# A nanobody against Host factor-I protein, substitution by substitution

The most distinctive residue of this site was an aspartate, a charge set between a methionine and a valine on one strand. It belonged to our target, Host factor-I protein, the bacterial RNA chaperone Hfq.

The target sequence: MKYMHMFFDSILMYLEHYEMPCTFVLSNGKPLKGKVVGRDKYMIYVETEEKQHFLFKSNVMDVIPNEKIDLKTAKESVKNHLSKKTRSGI

The starting nanobody: DVQLQESGGGLVQAGGSLRLSCAASGSTEAIISIGWWRQAPGKEREFVARIGYEGSIYLADSVKGRFTISIDSAENTLALQMNRLKPEDTAVYYCFAGALGFYWGQGTQVTVSS

Predicted complex (target, then binder):
Amino acid sequence: MKYMHMFFDSILMYLEHYEMPCTFVLSNGKPLKGKVVGRDKYMIYVETEEKQHFLFKSNVMDVIPNEKIDLKTAKESVKNHLSKKTRSGI
Amino acid sequence: DVQLQESGGGLVQAGGSLRLSCAASGSTEAIISIGWWRQAPGKEREFVARIGYEGSIYLADSVKGRFTISIDSAENTLALQMNRLKPEDTAVYYCFAGALGFYWGQGTQVTVSS
Repeated sequence: MKYMHMFFDSILMYLEHYEMPCTFVLSNGKPLKGKVVGRDKYMIYVETEEKQHFLFKSNVMDVIPNEKIDLKTAKESVKNHLSKKTRSGI
Repeated sequence: DVQLQESGGGLVQAGGSLRLSCAASGSTEAIISIGWWRQAPGKEREFVARIGYEGSIYLADSVKGRFTISIDSAENTLALQMNRLKPEDTAVYYCFAGALGFYWGQGTQVTVSS
């Protein structure tokens, strides 16, 4: 089955790296304001002012950054980030 | 930005079928969910179907077993196959996308006569 292979994972990496505040729109329509502080294969780790949340990526209808993102720039940032990043904790 | 254009609406008799299409253009790589909502006259807009991350599919209970949602990623088109249509399915059907903001199509009318 074909999935939508949009740059969602790359966008999450970008949002995490720049610590950009976002609104996550969940499947029930409720907004959650916070920033990406981590992720794994299935989940996004979001920190709000007072709590951490673990969101399934499949439960997210949209992510609305507080600032408009240039997708071309975000794609290039991910490439540069990967070439410079070292594995820590391994 | 994402632009969405619906097509395939029309008049059909109860028990019949229609296939709606939604063509997506613009920054479609940013789409993380895409789907259909509908609004009958005098009612609130209601969820019909959605495809999300990794192709996860969600259908409203009222359409399960009758409607099928799919994507052609090569053509960036979303389809809604509507079978065994009922008069209560009569509504304007809107394509929507979550893509770093919400984007809506103009809507296409579906009318199911008895």

Every structure and outcome here came from computer prediction, and no assay was run. Numbering ran sequentially along each chain, without an antibody scheme.

That aspartate was the target's Asp62, and at the start it made hydrogen bonds with the backbone of the nanobody's CDR3 loop. CDR1 lay against the neighbouring Met61 and the target's N-terminal helix, while CDR2 reached its Ser27 and Lys57. Each trial altered the best nanobody so far, which we'll call the template.

## Gly98Asn

We began in CDR3 with Gly98Asn, which was predicted to destabilize the complex severely. The glycine had only grazed the target's Met61 and Asp62, yet with asparagine the nanobody could not be placed reliably. Perhaps there was no room for a side chain, or the loop needed glycine's backbone freedom.

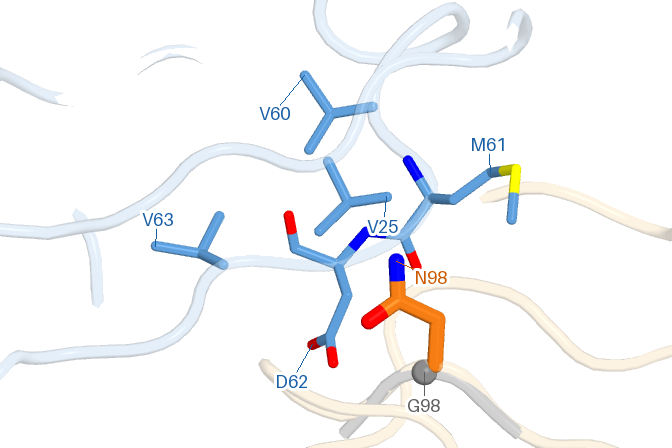
Gly98Asn, laid onto the earlier pose near the target's Met61 and Asp62, with the old side chain gray, the new one orange and target residues blue. In every panel, a dashed line is a polar contact in that particular model; only those that persist from model to model count as bonds in the text.

## Gly98Asp

Gly98Asp also greatly reduced predicted binding, again leaving the pose uncertain. You might blame repulsion from the target's Asp62, but neutral asparagine had fared badly too, so crowding or loop shape seemed the likelier cause.

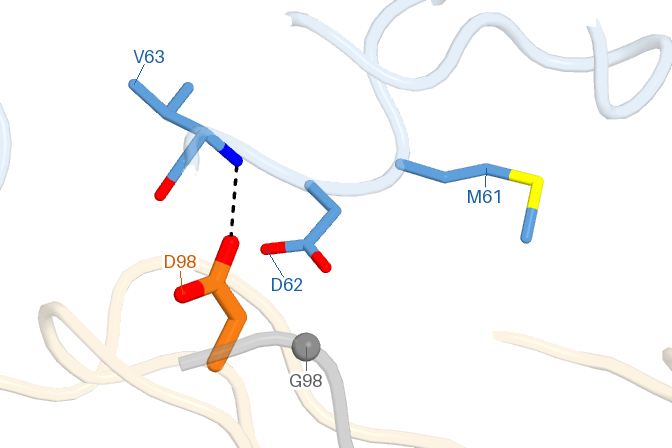
Gly98Asp beside the target's Met61, Asp62 and Val63.

## Gly55Met

With Gly55Met in CDR2, predicted binding was essentially unchanged. Neither residue held a steady contact with the target. Elsewhere, the nanobody's Ile34 met the target's Met1 and its Tyr58 hydrogen-bonded to the target's Ser58, to no net benefit. The template stayed as it was.

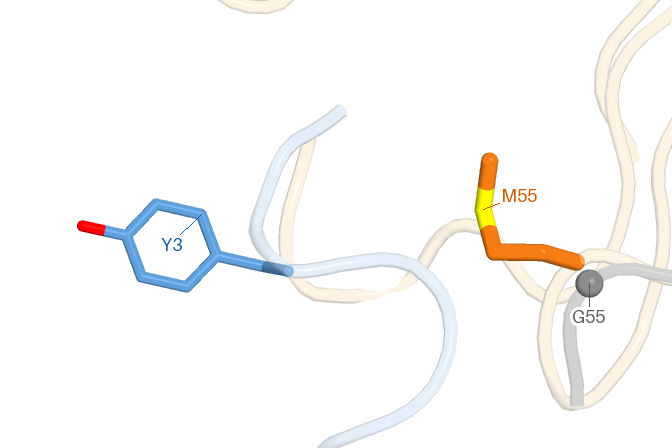
Gly55Met with the target's Tyr3.

## Ala30Val

Ala30Val, in CDR1, was expected to give a stronger binder. Alanine had rested against the target's Leu71, whereas valine reached Ile11 on the target's helix. A larger, branched hydrocarbon plausibly suited this greasy patch, even though the nanobody's Tyr53 lost its packing against the target's Asp9. This became the template.

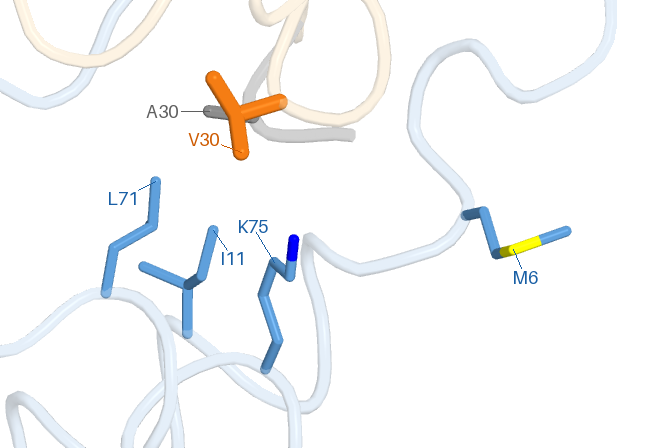
Ala30Val among the target's Met6, Ile11, Leu71 and Lys75.

## Tyr53Asp

Back in CDR2, Tyr53Asp sharply reduced predicted binding. The tyrosine had nestled among the target's His5, Phe8 and Lys57 and hydrogen-bonded to its Asp9. With aspartate, no trustworthy pose emerged. A short acid could hardly replace that ring, and it may have been repelled by Asp9.

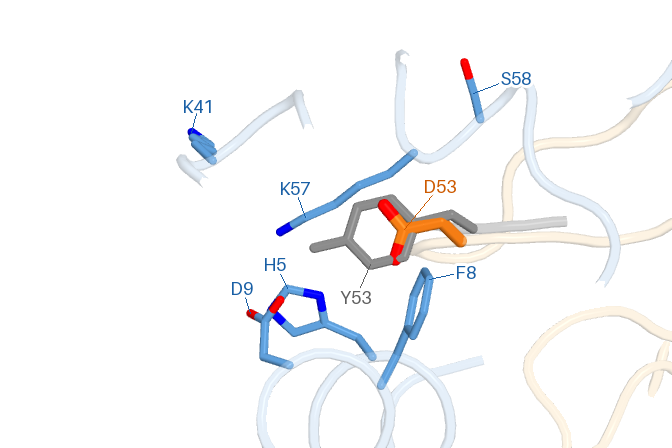
Tyr53Asp with the target's His5, Phe8, Asp9 and Lys57.

## Glu29Tyr and Gly101Leu

Together, Glu29Tyr and Gly101Leu were expected to make a far weaker binder, and its position was unresolved. In CDR1, Glu29 had lain against the target's Phe7 and formed a salt bridge with its Lys75. In CDR3, the Gly101 backbone had bonded to the target's Asp62. Either the lost charge or the added bulk could have been responsible.

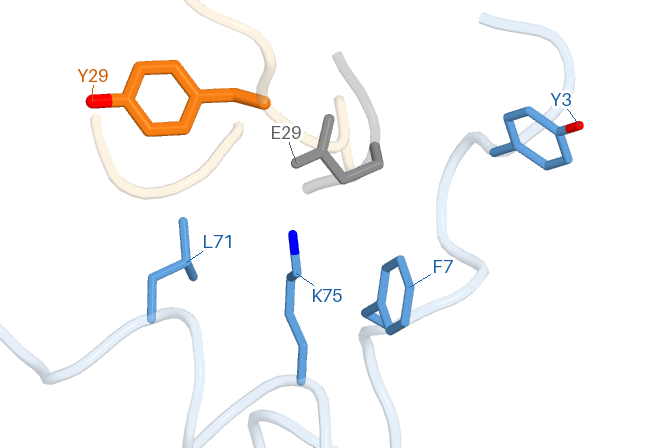
Glu29Tyr, laid onto the earlier pose near the target's Phe7 and Lys75.

## Ser33Arg and Tyr53Phe

Ser33Arg with Tyr53Phe was predicted to destabilize the complex greatly, and no dependable pose remained. Ser33, in CDR1, had touched the target's Met61 and hydrogen-bonded to its backbone, a close approach probably ill suited to arginine. Phenylalanine kept the ring at 53 but lacked the hydroxyl for bonding to the target's Asp9. The two effects could not be separated.

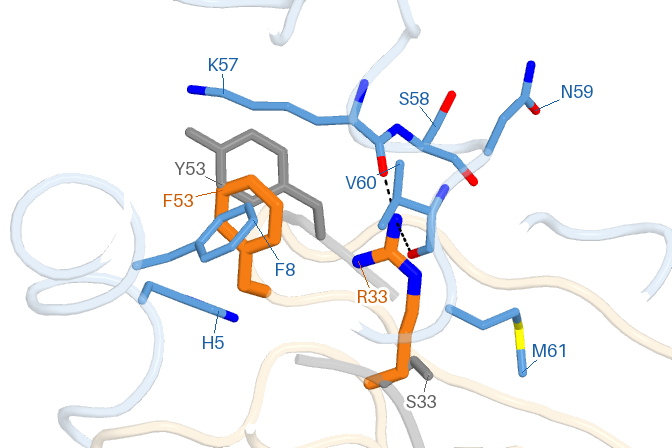
Tyr53Phe and Ser33Arg with the target's His5, Phe8, Lys57 and Met61.

## Gly98Leu and Gly101Ser

Next came Gly98Leu and Gly101Ser, and predicted binding fell steeply. Both glycines had lain by the target's Asp62, the second bonding to it through the backbone, and the variant had no convincing placement. That fitted a loop with little tolerance for side chains here, without telling us which mattered more.

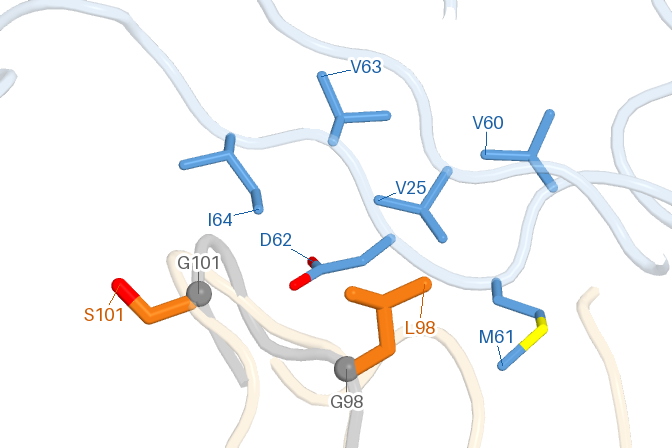
Gly98Leu and Gly101Ser, laid onto the earlier pose along the target's Met61, Asp62 and Val63.

## Ile32Arg and Glu54Asn

Combining Ile32Arg with Glu54Asn was expected to yield a much weaker binder, again without a reliable pose. Ile32, in CDR1, had fitted against the target's Phe8, Asp62 and Val63, and the Glu54 backbone in CDR2 had bonded to its His5. Pushing a charge into largely nonpolar surroundings at 32 was a plausible cause, though it was not tested alone.

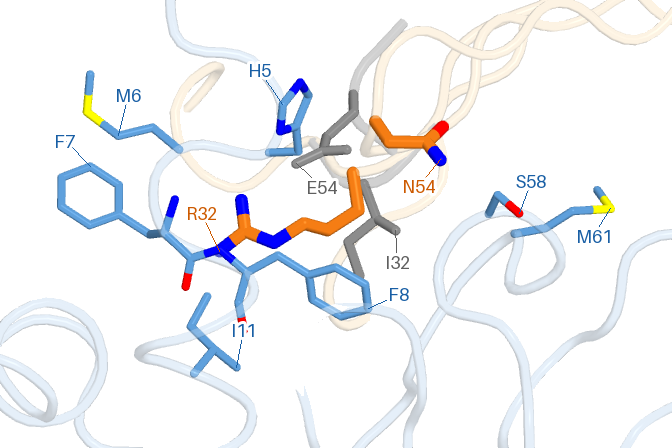
Ile32Arg and Glu54Asn, laid onto the earlier pose near the target's His5, Phe8 and Met61.

## Ser33Tyr and Phe102Tyr

For Ser33Tyr plus Phe102Tyr, predicted binding was greatly reduced and the arrangement uncertain. A large ring replaced the small serine beside the target's Met61. Meanwhile, a hydroxyl was added to Phe102 in CDR3, which had covered the target's Val25, Met61 and Asp62. Crowding at either place might explain the loss.

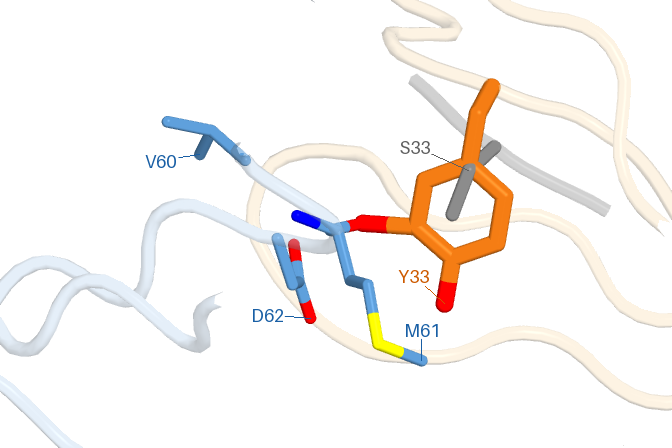
Ser33Tyr beside the target's Val60, Met61 and Asp62.

## Leu100Tyr and Phe102Leu

Leu100Tyr and Phe102Leu, both in CDR3, were predicted to stabilize the complex. Leu100 had touched the target's Ile11 and Pro65. Tyrosine instead met its Phe8, Ile11 and Val63, and preserved the backbone bond to Asp62. Leucine at 102 only brushed against the target's Asp62, giving up the backbone bond and the Val25 and Met61 contacts.

The nanobody also lost Val30's contact with the target's Ile11 and Tyr53's bond to its Asp9. The new ring may have outweighed all this, but the gain belonged to the pair, and both entered the template.

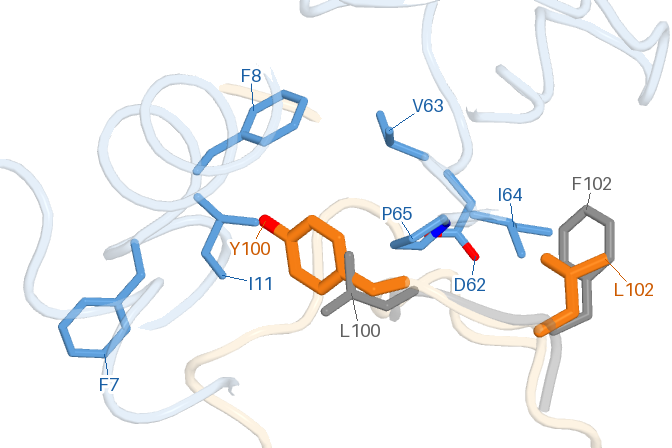
Leu100Tyr and Phe102Leu with the target's Phe8, Ile11, Asp62, Val63 and Pro65.

## Ser33Thr and Tyr100Trp

Ser33Thr with Tyr100Trp cut predicted binding heavily, leaving no credible pose. Both look conservative. But threonine added a methyl beside the target's Met61, and tryptophan enlarged the ring lodged among its Phe8, Ile11 and Val63. One or both spaces may already have been full.

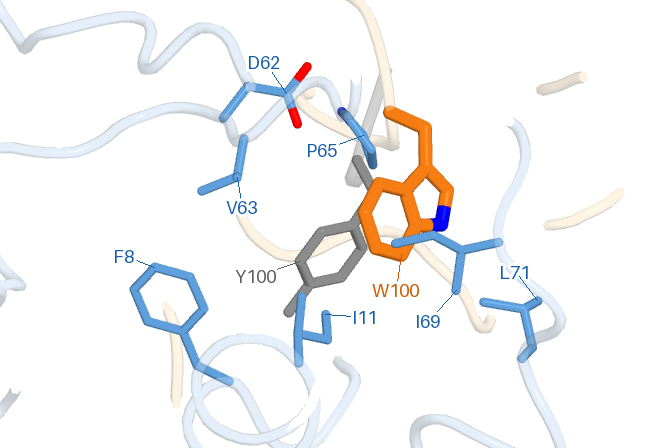
Tyr100Trp among the target's Phe8, Ile11, Asp62 and Val63.

## Ile31Leu and Leu102Arg

With Ile31Leu and Leu102Arg, predicted binding improved. Leucine in CDR1 retained the contact with the target's Met4 and the backbone bond to its His5, and added its Met1. Arginine traded the target's Asp62 for Ile64, so a salt bridge was not the evident explanation. The nanobody's Ile32 also gained the target's Met61. Better nonpolar packing may have helped, and both substitutions were carried forward.

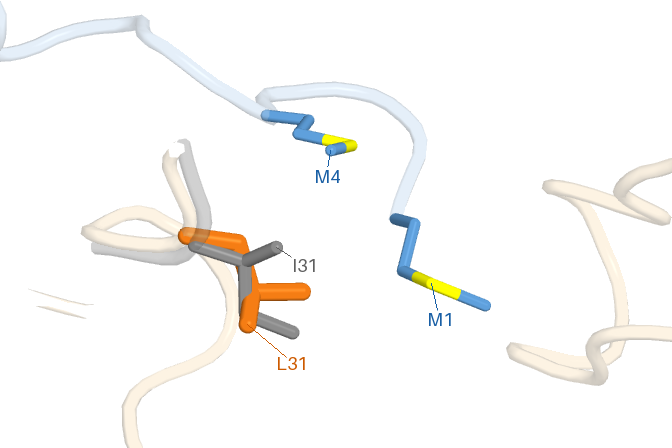
Ile31Leu against the target's Met1 and Met4.

## Thr28Arg and Arg102Tyr

The pairing of Thr28Arg and Arg102Tyr was expected to bind far more weakly, and its pose was undetermined. Thr28, in CDR1, had only skimmed the target's Met1 and Met4, while Arg102 had leaned on its Ile64. Tyrosine at 102 had now featured in two losing pairs, which was suggestive, but never alone.

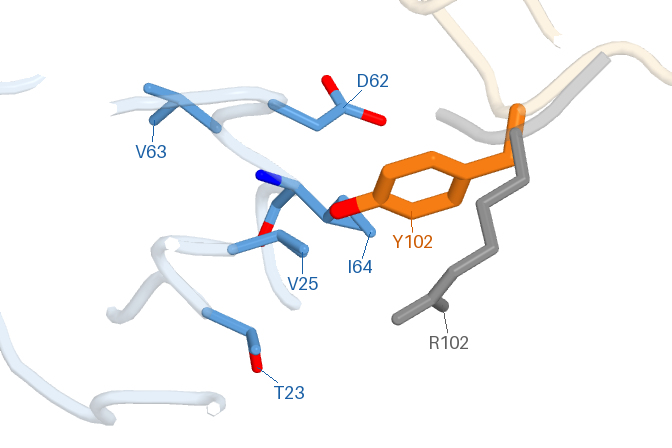
Arg102Tyr, laid onto the earlier pose near the target's Val25, Asp62 and Ile64.

## Gly52Asn and Tyr53Trp

In CDR2, Gly52Asn and Tyr53Trp reduced predicted binding. Where glycine had hardly reached the target's Met4 and His5, asparagine bonded to its Ser27 and the backbone of its Ser58. Tryptophan still met the target's His5, Phe8 and Lys57, but lost the backbone bond to His5.

The nanobody's Arg50 gained contacts with the target's Ser27, while Leu31 and Ile34 let go of the target's Met1, and Phe47 of its Met61. Apparently the new polar contacts did not repay those losses.

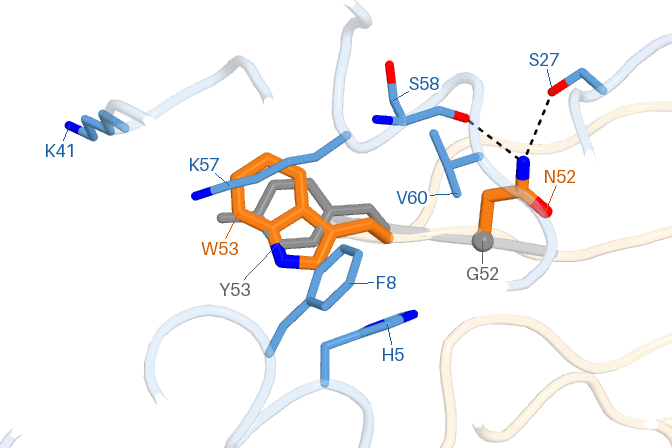
Tyr53Trp and Gly52Asn with the target's His5, Phe8, Ser27, Lys57 and Ser58.

## Leu31Ile and Gly98Ser

Leu31Ile with Gly98Ser was predicted to destabilize the complex substantially. Isoleucine gave up the target's Met1. Serine touched the target's Asp62 and bonded to its Met61 backbone, yet the nanobody's Ala99 lost its backbone bond to Asp62, Arg102 left the target's Ile64, and Ile32 left its Met61. Even a small side chain at 98 may have displaced the loop, though the reversal at 31 could have contributed.

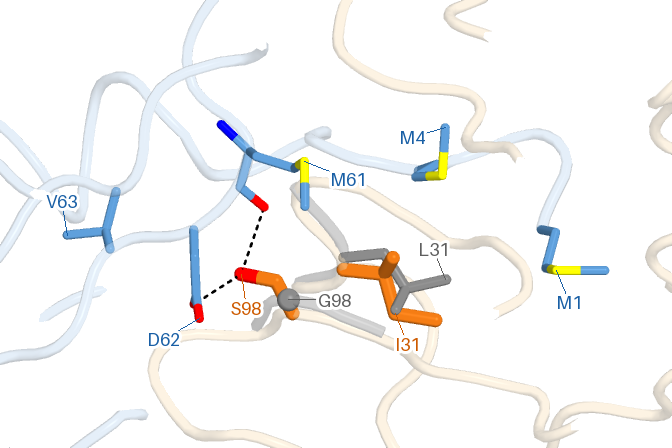
Leu31Ile and Gly98Ser with the target's Met1, Met4, Met61 and Asp62.

## Ser33Val and Glu54Asp

Predicted binding dropped sharply with Ser33Val and Glu54Asp. Valine still touched the target's Met61 but had no hydroxyl to bond with its backbone. Position 54 stayed marginal, shifting from the target's His5 to its Ser58. The nanobody's Val30 picked up the target's Phe7 and Leu71, but Glu29 lost its salt bridge and Ile32 its Met61 contact. Since threonine had also been in a losing pair, serine's small size probably mattered along with its hydroxyl.

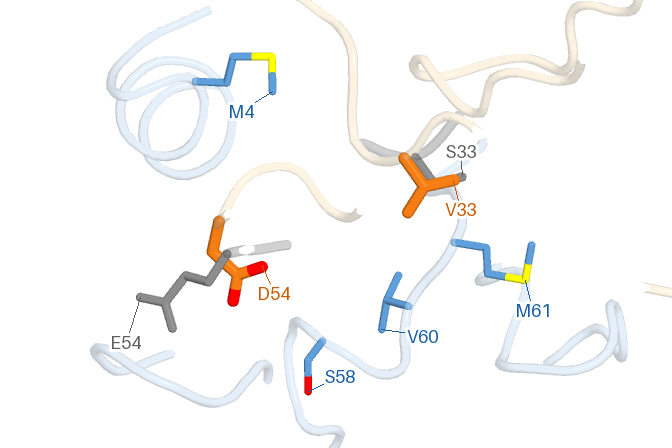
Ser33Val and Glu54Asp with the target's Met4, Ser58, Val60 and Met61.

## Val30Lys and Ile32Val

Val30Lys and Ile32Val made what was expected to be a much weaker binder, with no secure pose. Val30 had by now settled against the target's Lys75, so lysine risked repulsion. Ile32 had spanned the target's Phe8, Met61, Asp62 and Val63, and shortening it may have left a gap.

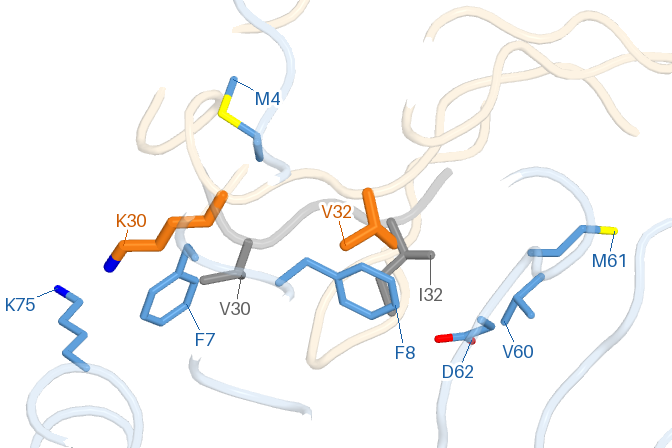
Ile32Val and Val30Lys with the target's Phe7, Phe8, Met61, Asp62 and Lys75.

## Ser27Gly and Tyr58Gln

Ser27Gly in CDR1 and Tyr58Gln in CDR2 improved predicted binding. The nanobody's position 27 had no lasting contact before or after. At 58, a ring resting on the target's own Ser27 gave way to an amide that bonded to that residue's backbone, plausibly a better match for a polar loop.

The nanobody's Val30 regained the target's Ile11, although Arg50 lost its bond to the target's Ser27, and Phe47 and Phe96 left its Met61. The contacts did not settle which substitution helped, and both were kept.

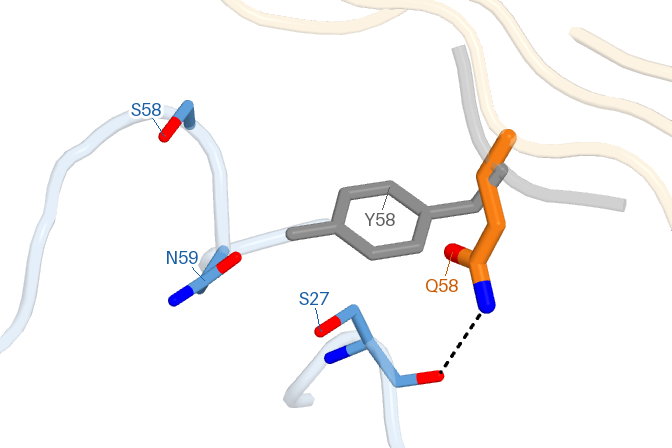
Tyr58Gln beside the target's Ser27, Ser58 and Asn59.

## What this target wanted

That last template was the best design overall: DVQLQESGGGLVQAGGSLRLSCAASGGTEVLISIGWWRQAPGKEREFVARIGYEGSIQLADSVKGRFTISIDSAENTLALQMNRLKPEDTAVYYCFAGAYGRYWGQGTQVTVSS

It carried Ser27Gly, Ala30Val, Ile31Leu, Tyr58Gln, Leu100Tyr and Phe102Arg. Its interface was modelled with confidence, and it was expected to be a far stronger binder than the starting nanobody.

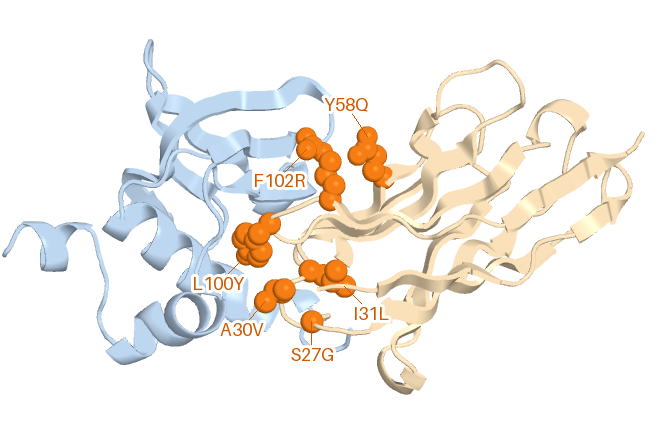
The whole final complex, with the target pale blue, the nanobody pale orange and side chains that differ from the start as orange spheres.

So what did the predictions favor? Along the target's strand, they favored backbone hydrogen bonds from the nanobody's residues 99 to 101 to Asp62, with glycines at 98 and 101, and a small serine at 33 bonding to the target's Met61.

Around that core, they favored closely fitted hydrophobic side chains: Val30 and Tyr100 against the target's Ile11, Leu31 against its Met1 and Met4, and Ile32 and Tyr53 against its Phe8. At the edges, the nanobody's Glu29 paired with the target's Lys75, Gln58 bonded to its Ser27 loop, and Arg102 rested on its Ile64.

The clearest things to avoid were a side chain at 98 and an acid in place of the ring at 53. Extra bulk at 33, 100 or 101 and positive charge at 30 or 32 also looked unfavorable, but those warnings came only from paired substitutions.